# Mutating a minibinder against a Niabella deaminase-reductase domain protein

The target is a bacterial bifunctional deaminase-reductase C-terminal domain-containing protein from Niabella.

Target sequence: MSKIFVANWITVDGIFSGPSGETNWFTPDTELQKENLENLHNANTILFGRVTFKMMEAFWPTAQAMAYPEVQQYMNAAQKHTFSTTVNGSTWQHSHFHKQLNKETISSIKEKAENDIVILGSGMISRELHRMGLLDEYTLFLDPQLLGKGKRFFSDMPAGRLRLLESKSFPSGIVRLNYRVVK

Starting binder sequence: MKISYAEIASFFGKNLTKARSNFKRKVKRRVKAGEITKEEAKEYMALFNLNFQFVMLEPPPDEDDD

The predicted pose of the binder on its target:
């Protein structure tokens, strides 16, 4: 059965964006970028919220995205599932739309997935799947800073344990942490 | 939306640092002109940064180089 995981940058003090969604705090790391590019196709199914889907749809299928051909190829080829009550169609290939985030829909997506399923750009979907017992793993890129204020990635989560699967440090001081959710 | 997803996307090109600077400048001009609020401006920057993250497969450079 395919695993569902979220991949996200987070600061040491648990912040993933500034109070209004600012993400300019990230530390650049070319070795991490290379690794992420090499591993891109490990998850050929993507789960989106409406806003993230609309932003991606506006860019990746266009000629402008040919400047980033490896990521464009991935984004166009991936099976893309968007959970929204207001968006129900797209001309972007392999786009699928669901009005409700529920166990039946997630099970159907997992049955059809060829490999793993990644949640990109939506903390709300990852938190809801976690609360439903349907999120399998976290991939966290721990940035070596304290922001002090901003939106917390793990806000309002049930108490629970995570089991470390792997960690890797990078020249920038970023640490990748791969955790299994203990159910 | 006062700045559309397509308009935000149109700023992306081969030079991502310049693209971000250009978009930040547009957003600052719209705030100064009273067309959007400072809070709306932060939200538009977050939308830009979301797509920027996927393009780079890493966080963008510090945008406050000024």
């Amino acid at each position: 059965m395919s695993k569902i995981f979220v991949a996200n940058w987070i600061t040491v003090d648990g912040i993933f964006s500034g109070p209004s969604g600012e993400t300019n705090w990230f530390t650049p790391d070319t070795e991490l970028q290379k690794e992420n590019l090499e591993n891109l196709h490990n998850a050929n199914t993507i789960l989106f919220g409406r806003v993230t889907f609309k932003m991606m749809e506006a860019f990746w299928p266009t000629a402008q995205a040919m400047a980033y051909p490896e990521v464009q190829q991935y984004m166009n080829a991936a099976q893309k599932h968007t959970f929204s009550t207001t968006v129900n169609g797209s001309t972007w290939q392999h786009s699928h739309f669901h009005k409700q985030l529920n166990k039946e829909t997630i099970s159907s997506i997992k049955e059809k997935a060829e490999n793993d399923i990644v949640i990109l750009g939506s903390g709300m979907i990852s938190r809801e799947l976690h609360r439903m017992g349907l999120l399998d793993e976290y991939t966290l890129f721990l940035d070596p800073q304290l922001l002090g204020k901003g939106k917390r990635f793990f806000s309002d989560m049930p108490a629970g344990r995570l089991r470390l699967l792997e960690s890797k440090s990078f020249p920038s001081g970023i640490v990748r942490l791969n955790y299994r959710v203990v159910k | 939306m006062k700045i559309s997803y397509a308009e935000i996307a149109s700023f992306f090109g081969k030079n991502l640092t310049k693209a971000r600077s250009n978009f930040k400048r547009k957003v600052k001009r719209r705030v100064k002109a009273g067309e959007i609020t400072k809070e709306e401006a932060k939200e538009y920057m977050a939308l830009f940064n979301l797509n920027f993250q996927f393009v780079m497969l890493e966080p963008p450079p510090d945008e406050d180089d000024d």

All structures and outcomes are computed rather than measured, with each effect judged by comparing predicted interfaces.

## Trial 1: L47K

Binder L47, in helix 3, only grazes target V51 and M55. With lysine in its place, predicted binding is weaker than for the starting design, which remains the parent sequence. The variant has no reliable pose, so its contacts are unknown. A charge may be poorly suited to these nonpolar neighbors.

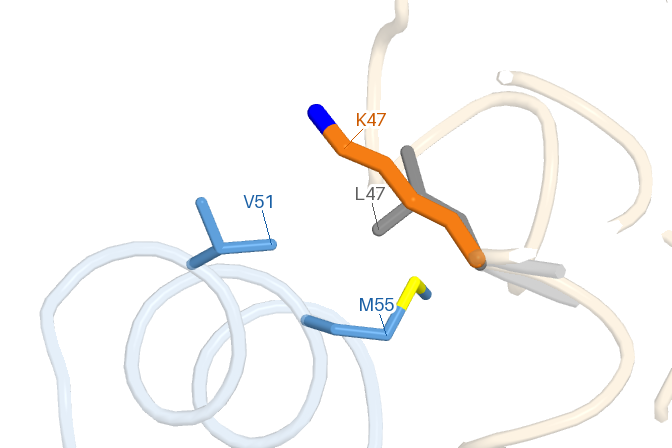
L47K laid onto the parent's pose near target V51 and M55, with the old side chain gray, the new one orange and target residues blue. Only one of the repeated predictions is pictured each time, with dashes for its possible hydrogen bonds; the description keeps to bonds found in a majority of the models.

## Trial 2: L47V

The same leucine beside target V51 and M55 becomes valine, which is nonpolar but shorter. The predicted effect is negative, and the parent is kept. Again no pose is dependable. Charge cannot explain both results, so leucine's shape or its greater tendency to form a helix may matter.

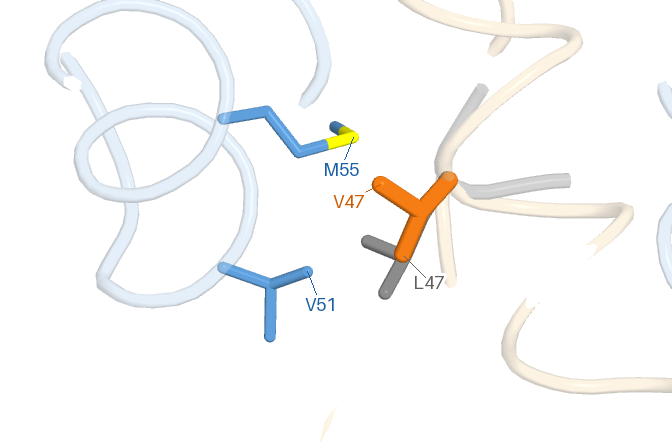
L47V beside target V51 and M55.

## Trial 3: F54Q

Binder F54, in helix 3, rests against target M56, M75 and L120. Glutamine makes predicted binding weaker and is not retained. The binder cannot be placed with confidence, plausibly because a polar amide is a poor substitute for an aromatic ring among hydrophobic side chains.

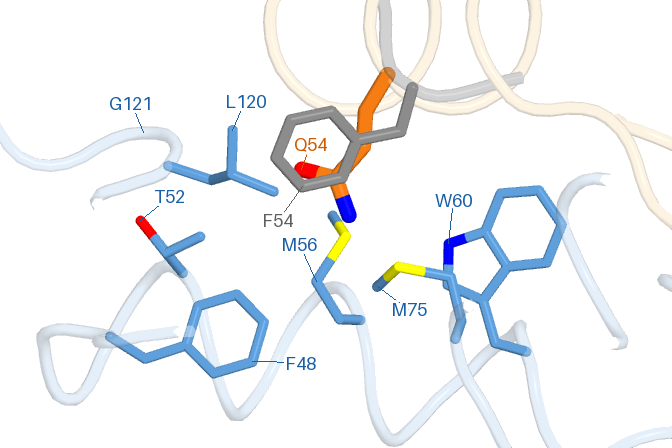
F54Q laid onto the parent's pose, with target residues including M56, M75 and L120.

## Trial 4: D62K

Binder D62 lies in the acidic C-terminal tail and just brushes target N24. Reversing its charge has a positive predicted effect, and D62K enters the parent sequence.

K62 makes no lasting contact with the target, but the pose shifts. Binder R20, L50 and E58 gain contacts with target N24, G121 and Y68, respectively. Binder L57 leaves target L37 and V71, and binder P59 leaves target W9. The benefit appears indirect, perhaps arising from the tail's reduced negative charge.

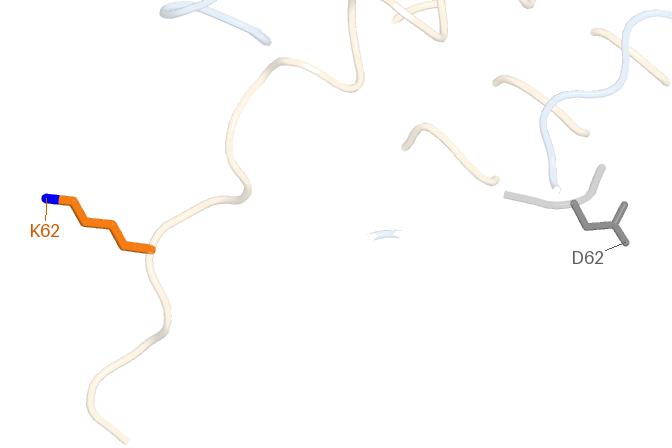
D62K with the old binder laid onto the new pose, where no target residue is close enough to be drawn.

## Trial 5: N51H

Binder N51, in helix 3, sits against target M55, M56 and F59 and hydrogen bonds to target W60. Predicted binding is much weaker with histidine, so the parent stands. No trustworthy pose emerges. The rigid, polar ring may fit badly in this largely nonpolar pocket.

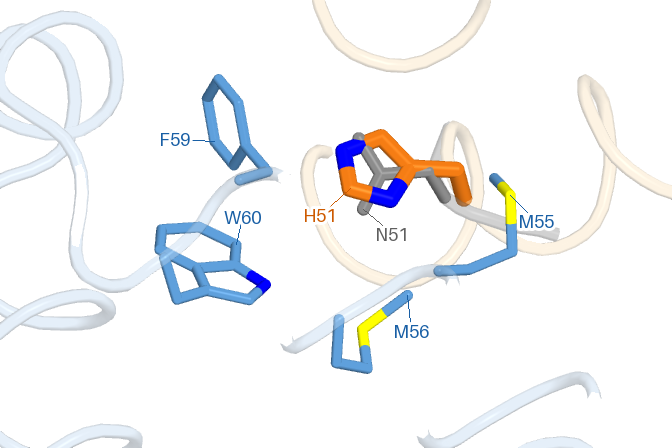
N51H among target M55, M56, F59 and W60.

## Trial 6: N51L

Leucine now replaces the same asparagine, which contacts target M55, M56 and F59 and hydrogen bonds to target W60. Predicted binding is much stronger, and N51L joins D62K in the parent sequence.

L51 packs against all of these residues. Elsewhere, binder L50 gains target M55 and binder E58 gains target L37, while a few contacts lapse, including binder F54 with target W60. Leucine is close to asparagine in size and shape, and burying its hydrocarbon here is probably worth more than the lost hydrogen bond.

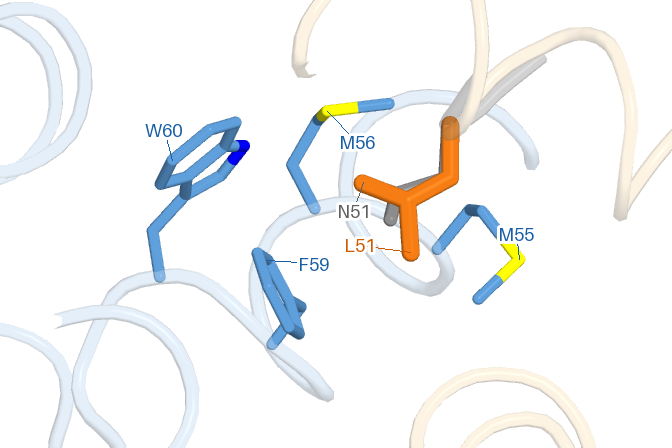
N51L among target M55, M56, F59 and W60.

## Trial 7: S10T

Binder S10, in helix 1, forms a backbone hydrogen bond to target Q64. Threonine has a negative predicted effect and is dropped. The hydrogen bond survives, so the contacts do not explain the result, although threonine's branched side chain is generally less comfortable in a helix.

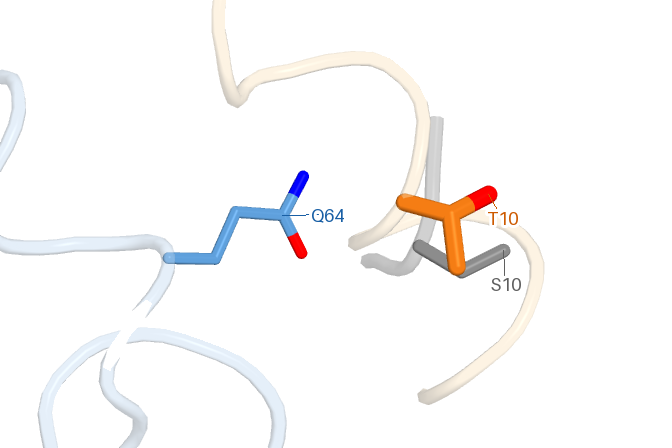
S10T beside target Q64.

## Trial 8: A9G/L51E

Binder A9, in helix 1, lies against target A58 and F59, and its backbone hydrogen bonds to target Q64. Binder L51 occupies the pocket of target M55, M56, F59 and W60. Together, the mutations make predicted binding much weaker, and neither is kept.

The pose is too uncertain to read. Glycine could loosen the helix, and glutamate would put a charge in a hydrophobic pocket, but their contributions cannot be separated.

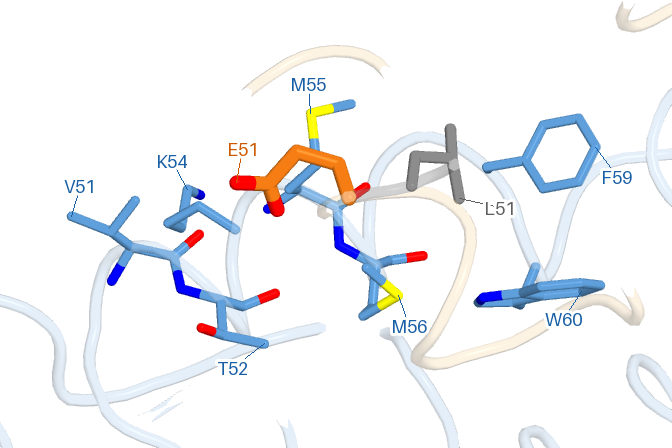
The L51E mutation of this variant laid onto the parent's pose, with target residues including M55, M56, F59 and W60.

## Trial 9: Y5H/L47F

Binder Y5, in helix 1, leans on target K54 and M55, while binder L47 lightly touches target V51 and M55. The predicted effect of the pair is strongly negative, leaving the parent unchanged. No credible pose is found. Both positions border target M55, and this trial alone cannot show which mutation is responsible.

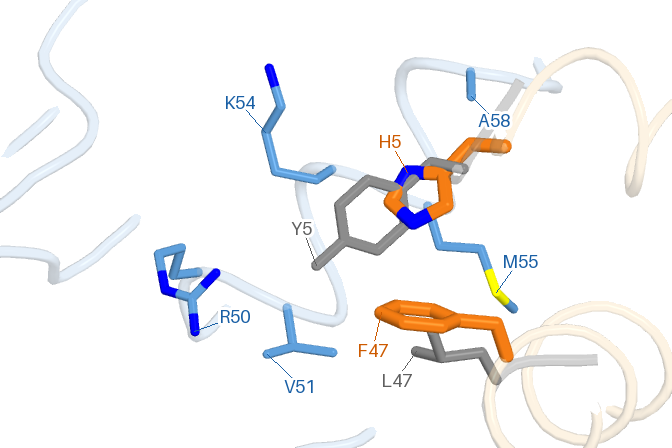
Y5H/L47F near target V51, K54 and M55.

## Trial 10: F12W

Binder F12, in the loop after helix 1, contacts target F59 and makes a backbone hydrogen bond to target Q64. With tryptophan, predicted binding is weaker, and phenylalanine stays.

W12 keeps both interactions and also reaches target M55 and M56. Among other rearrangements, binder L16, K42 and L50 lose target Y68, P19 and T52, respectively. The larger ring may win its extra contacts at the expense of the surrounding fit.

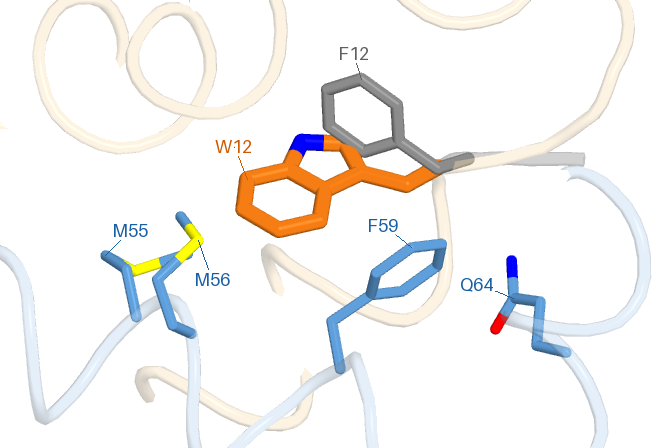
F12W near target M55, M56, F59 and Q64.

## Trial 11: Y5H

Binder Y5, which rests on target K54 and M55, now becomes histidine on its own. Predicted binding is essentially unchanged, and the parent is retained.

H5 touches the same residues, with some reshuffling of helix 3 contacts, so a smaller ring seems adequate. The loss in trial 9 therefore probably comes from L47F, alone or in combination with Y5H. This fits a preference for leucine at binder position 47.

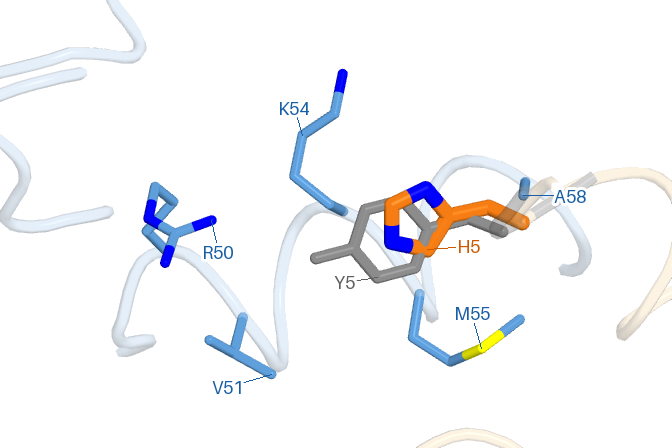
Y5H near target K54 and M55.

## Trial 12: L57G/E58D

Binder L57, at the end of helix 3, contacts target W9, N36 and V71. The next residue, E58, lies along target L37, Y68, E70 and V71 and hydrogen bonds to the backbone of E70 and V71. Shortening both side chains leaves predicted binding much weaker, and the pair is discarded.

G57 has only a backbone hydrogen bond to target N36. D58 moves to target Q33 and hydrogen bonds to the backbone of target D29. The segment seems to lose its hold around target V71, though neither mutation can be blamed individually.

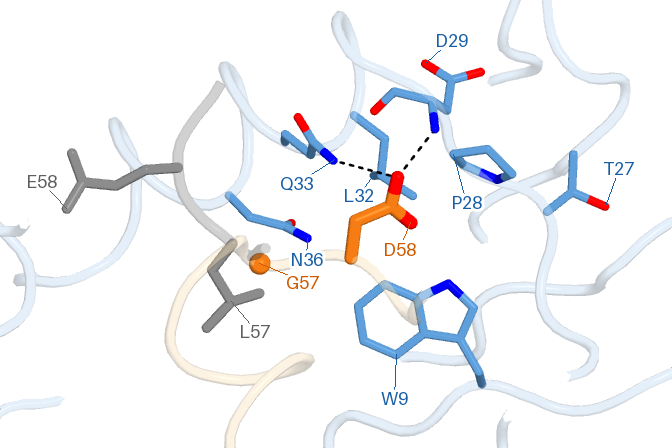
L57G/E58D with the old binder laid onto the new pose, near target residues including W9, D29, Q33 and N36.

## Trial 13: L50F

Binder L50, in helix 3, packs against target T52 and M55. The predicted effect of phenylalanine is negative, so leucine remains.

F50 keeps target T52 but trades M55 for G121. The backbone hydrogen bond from binder A9 to target Q64 also disappears, as do contacts with target P19 and F26. The bulkier ring may nudge the binder out of its preferred position.

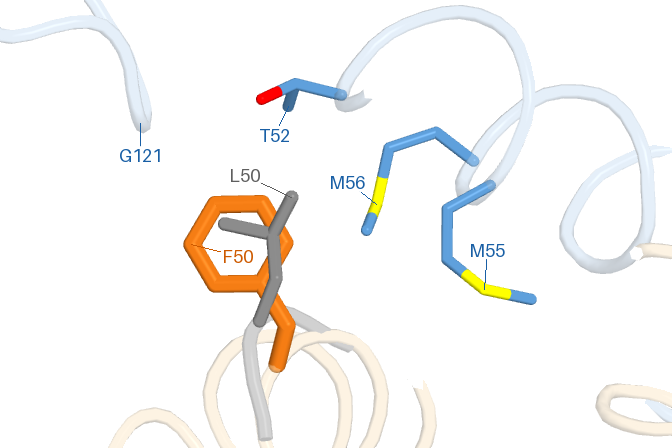
L50F near target T52, M55, M56 and G121.

## Trial 14: P59K

Binder P59, in the loop after helix 3, touches target Q33 and L37. Lysine has a neutral predicted effect and is not adopted.

K59 finds no consistent partner. Binder L47 settles against target V51 and M55 and binder L57 reaches target L40, while binder L50 loses target M55. Either proline's contacts contribute little or these adjustments compensate for them.

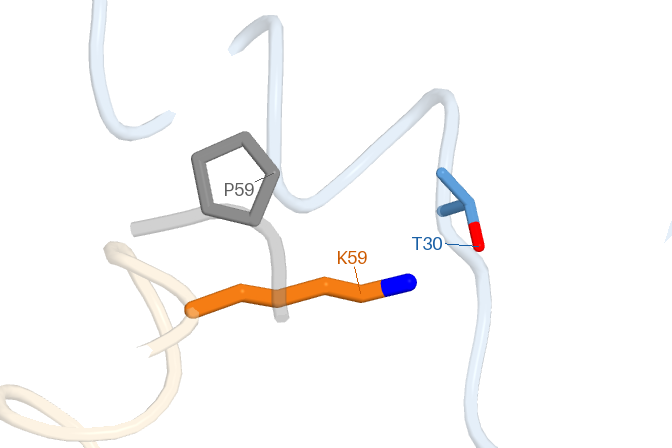
P59K with the old binder laid onto the new pose, near target T30.

## Trial 15: A9G/F11L

In helix 1, binder A9 packs against target A58 and F59 and has a backbone hydrogen bond to target Q64, which binder F11 only skims. Predicted binding is much weaker for the double mutant, and the parent stands.

G9 makes only glancing contact with target M55, F59 and Q64, and L11 has no stable partner. Binder F12 loses its hydrogen bond to target Q64, and contacts with target Y68 and L37 are also lost. Removing alanine's methyl group may unseat the helix, but A9G is never tested alone.

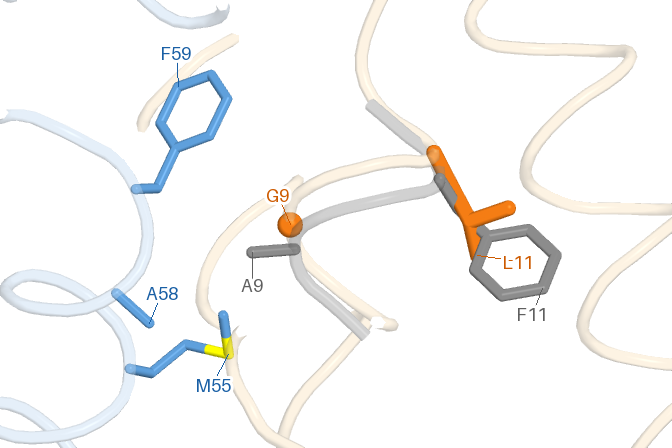
A9G/F11L near target M55, A58 and F59.

## Trial 16: Y5K/A9L

Binder Y5 lies on target K54 and M55. One helical turn away, binder A9 meets target A58, F59 and Q64. The combined predicted effect is strongly negative, so neither mutation is carried forward.

The variant has no well-defined pose. Lysine could be repelled by target K54, and leucine could be too large for the space alanine occupies. Either or both may contribute.

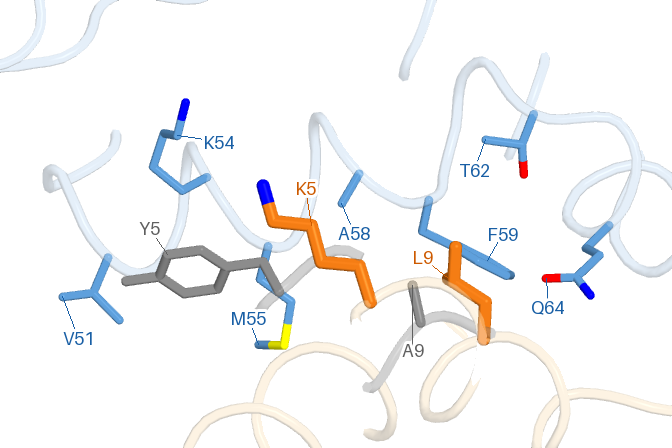
Y5K/A9L near target residues including K54, M55, A58 and F59.

## Trial 17: F11Y/N49Y

Binder F11, in helix 1, has only slight contact with target Q64, and binder N49, in helix 3, hydrogen bonds to the backbone of target G21. With tyrosine at both positions, predicted binding is stronger, and this variant becomes the parent sequence.

Y11 still only skims target Q64, while Y49 exchanges the hydrogen bond for packing against target N24. Binder L57 gains target L40 but loses N36, and contacts with target P19 and F26 lapse. A broad ring may suit the target loop around N24, but neither mutation is isolated, so the credit belongs to the pair.

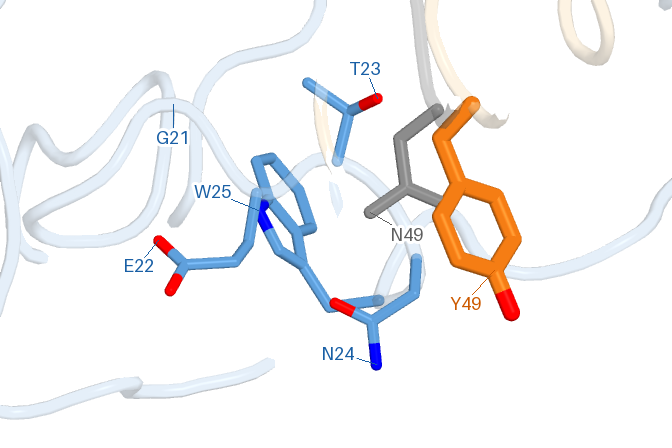
The N49Y mutation of this variant beside target residues G21 through W25.

## The final design

The best design carries F11Y/N49Y/N51L/D62K. Its predicted binding is much stronger than that of the starting design, and its interface is modelled with confidence.

Final binder sequence: MKISYAEIASYFGKNLTKARSNFKRKVKRRVKAGEITKEEAKEYMALFYLLFQFVMLEPPPKEDDD

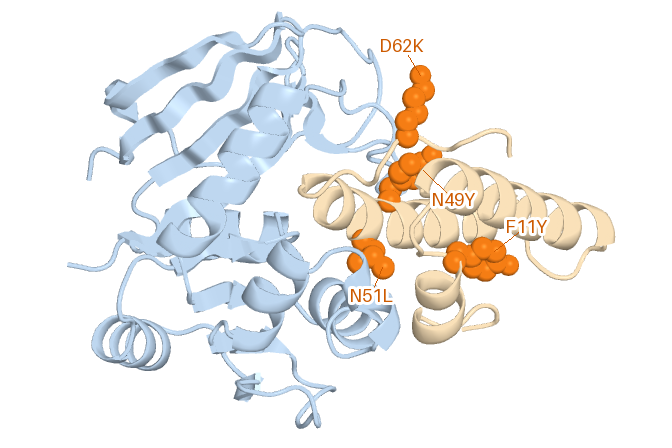
The final complex, with the target pale blue, the binder pale orange and the side chains that differ from the start shown as orange spheres.

## What this target wants from a binder

The predictions favor well-fitted hydrophobic side chains on helix 3. The clearest preference is for leucine at binder position 51, against target M55, M56, F59 and W60. Binder F54 adds a ring against target M56, M75 and L120, and binder V55, which is not varied, covers target F59, W60 and Y68. Leucine is also preferred at binder positions 47 and 50, despite the light contact at 47.

On helix 1 and the following loop, the predictions favor a ring at position 5, either tyrosine or histidine, along with S10 and F12, whose backbones hydrogen bond to target Q64. Alanine seems the safest choice at position 9, though it is changed only in double mutants. Paired mutations also support keeping binder L57 and E58 near target V71 and placing tyrosines at 11 and 49. In the tail, lysine is tolerated at 59 and preferred over aspartate at 62.

The predictions disfavor histidine at 51, glutamine at 54 and, less certainly, a charge at 51 or glycine at 9 or 57. They also disfavor the larger rings tried at 12 and 50, which suggests that matching the target's hydrophobic surface matters more than adding bulk.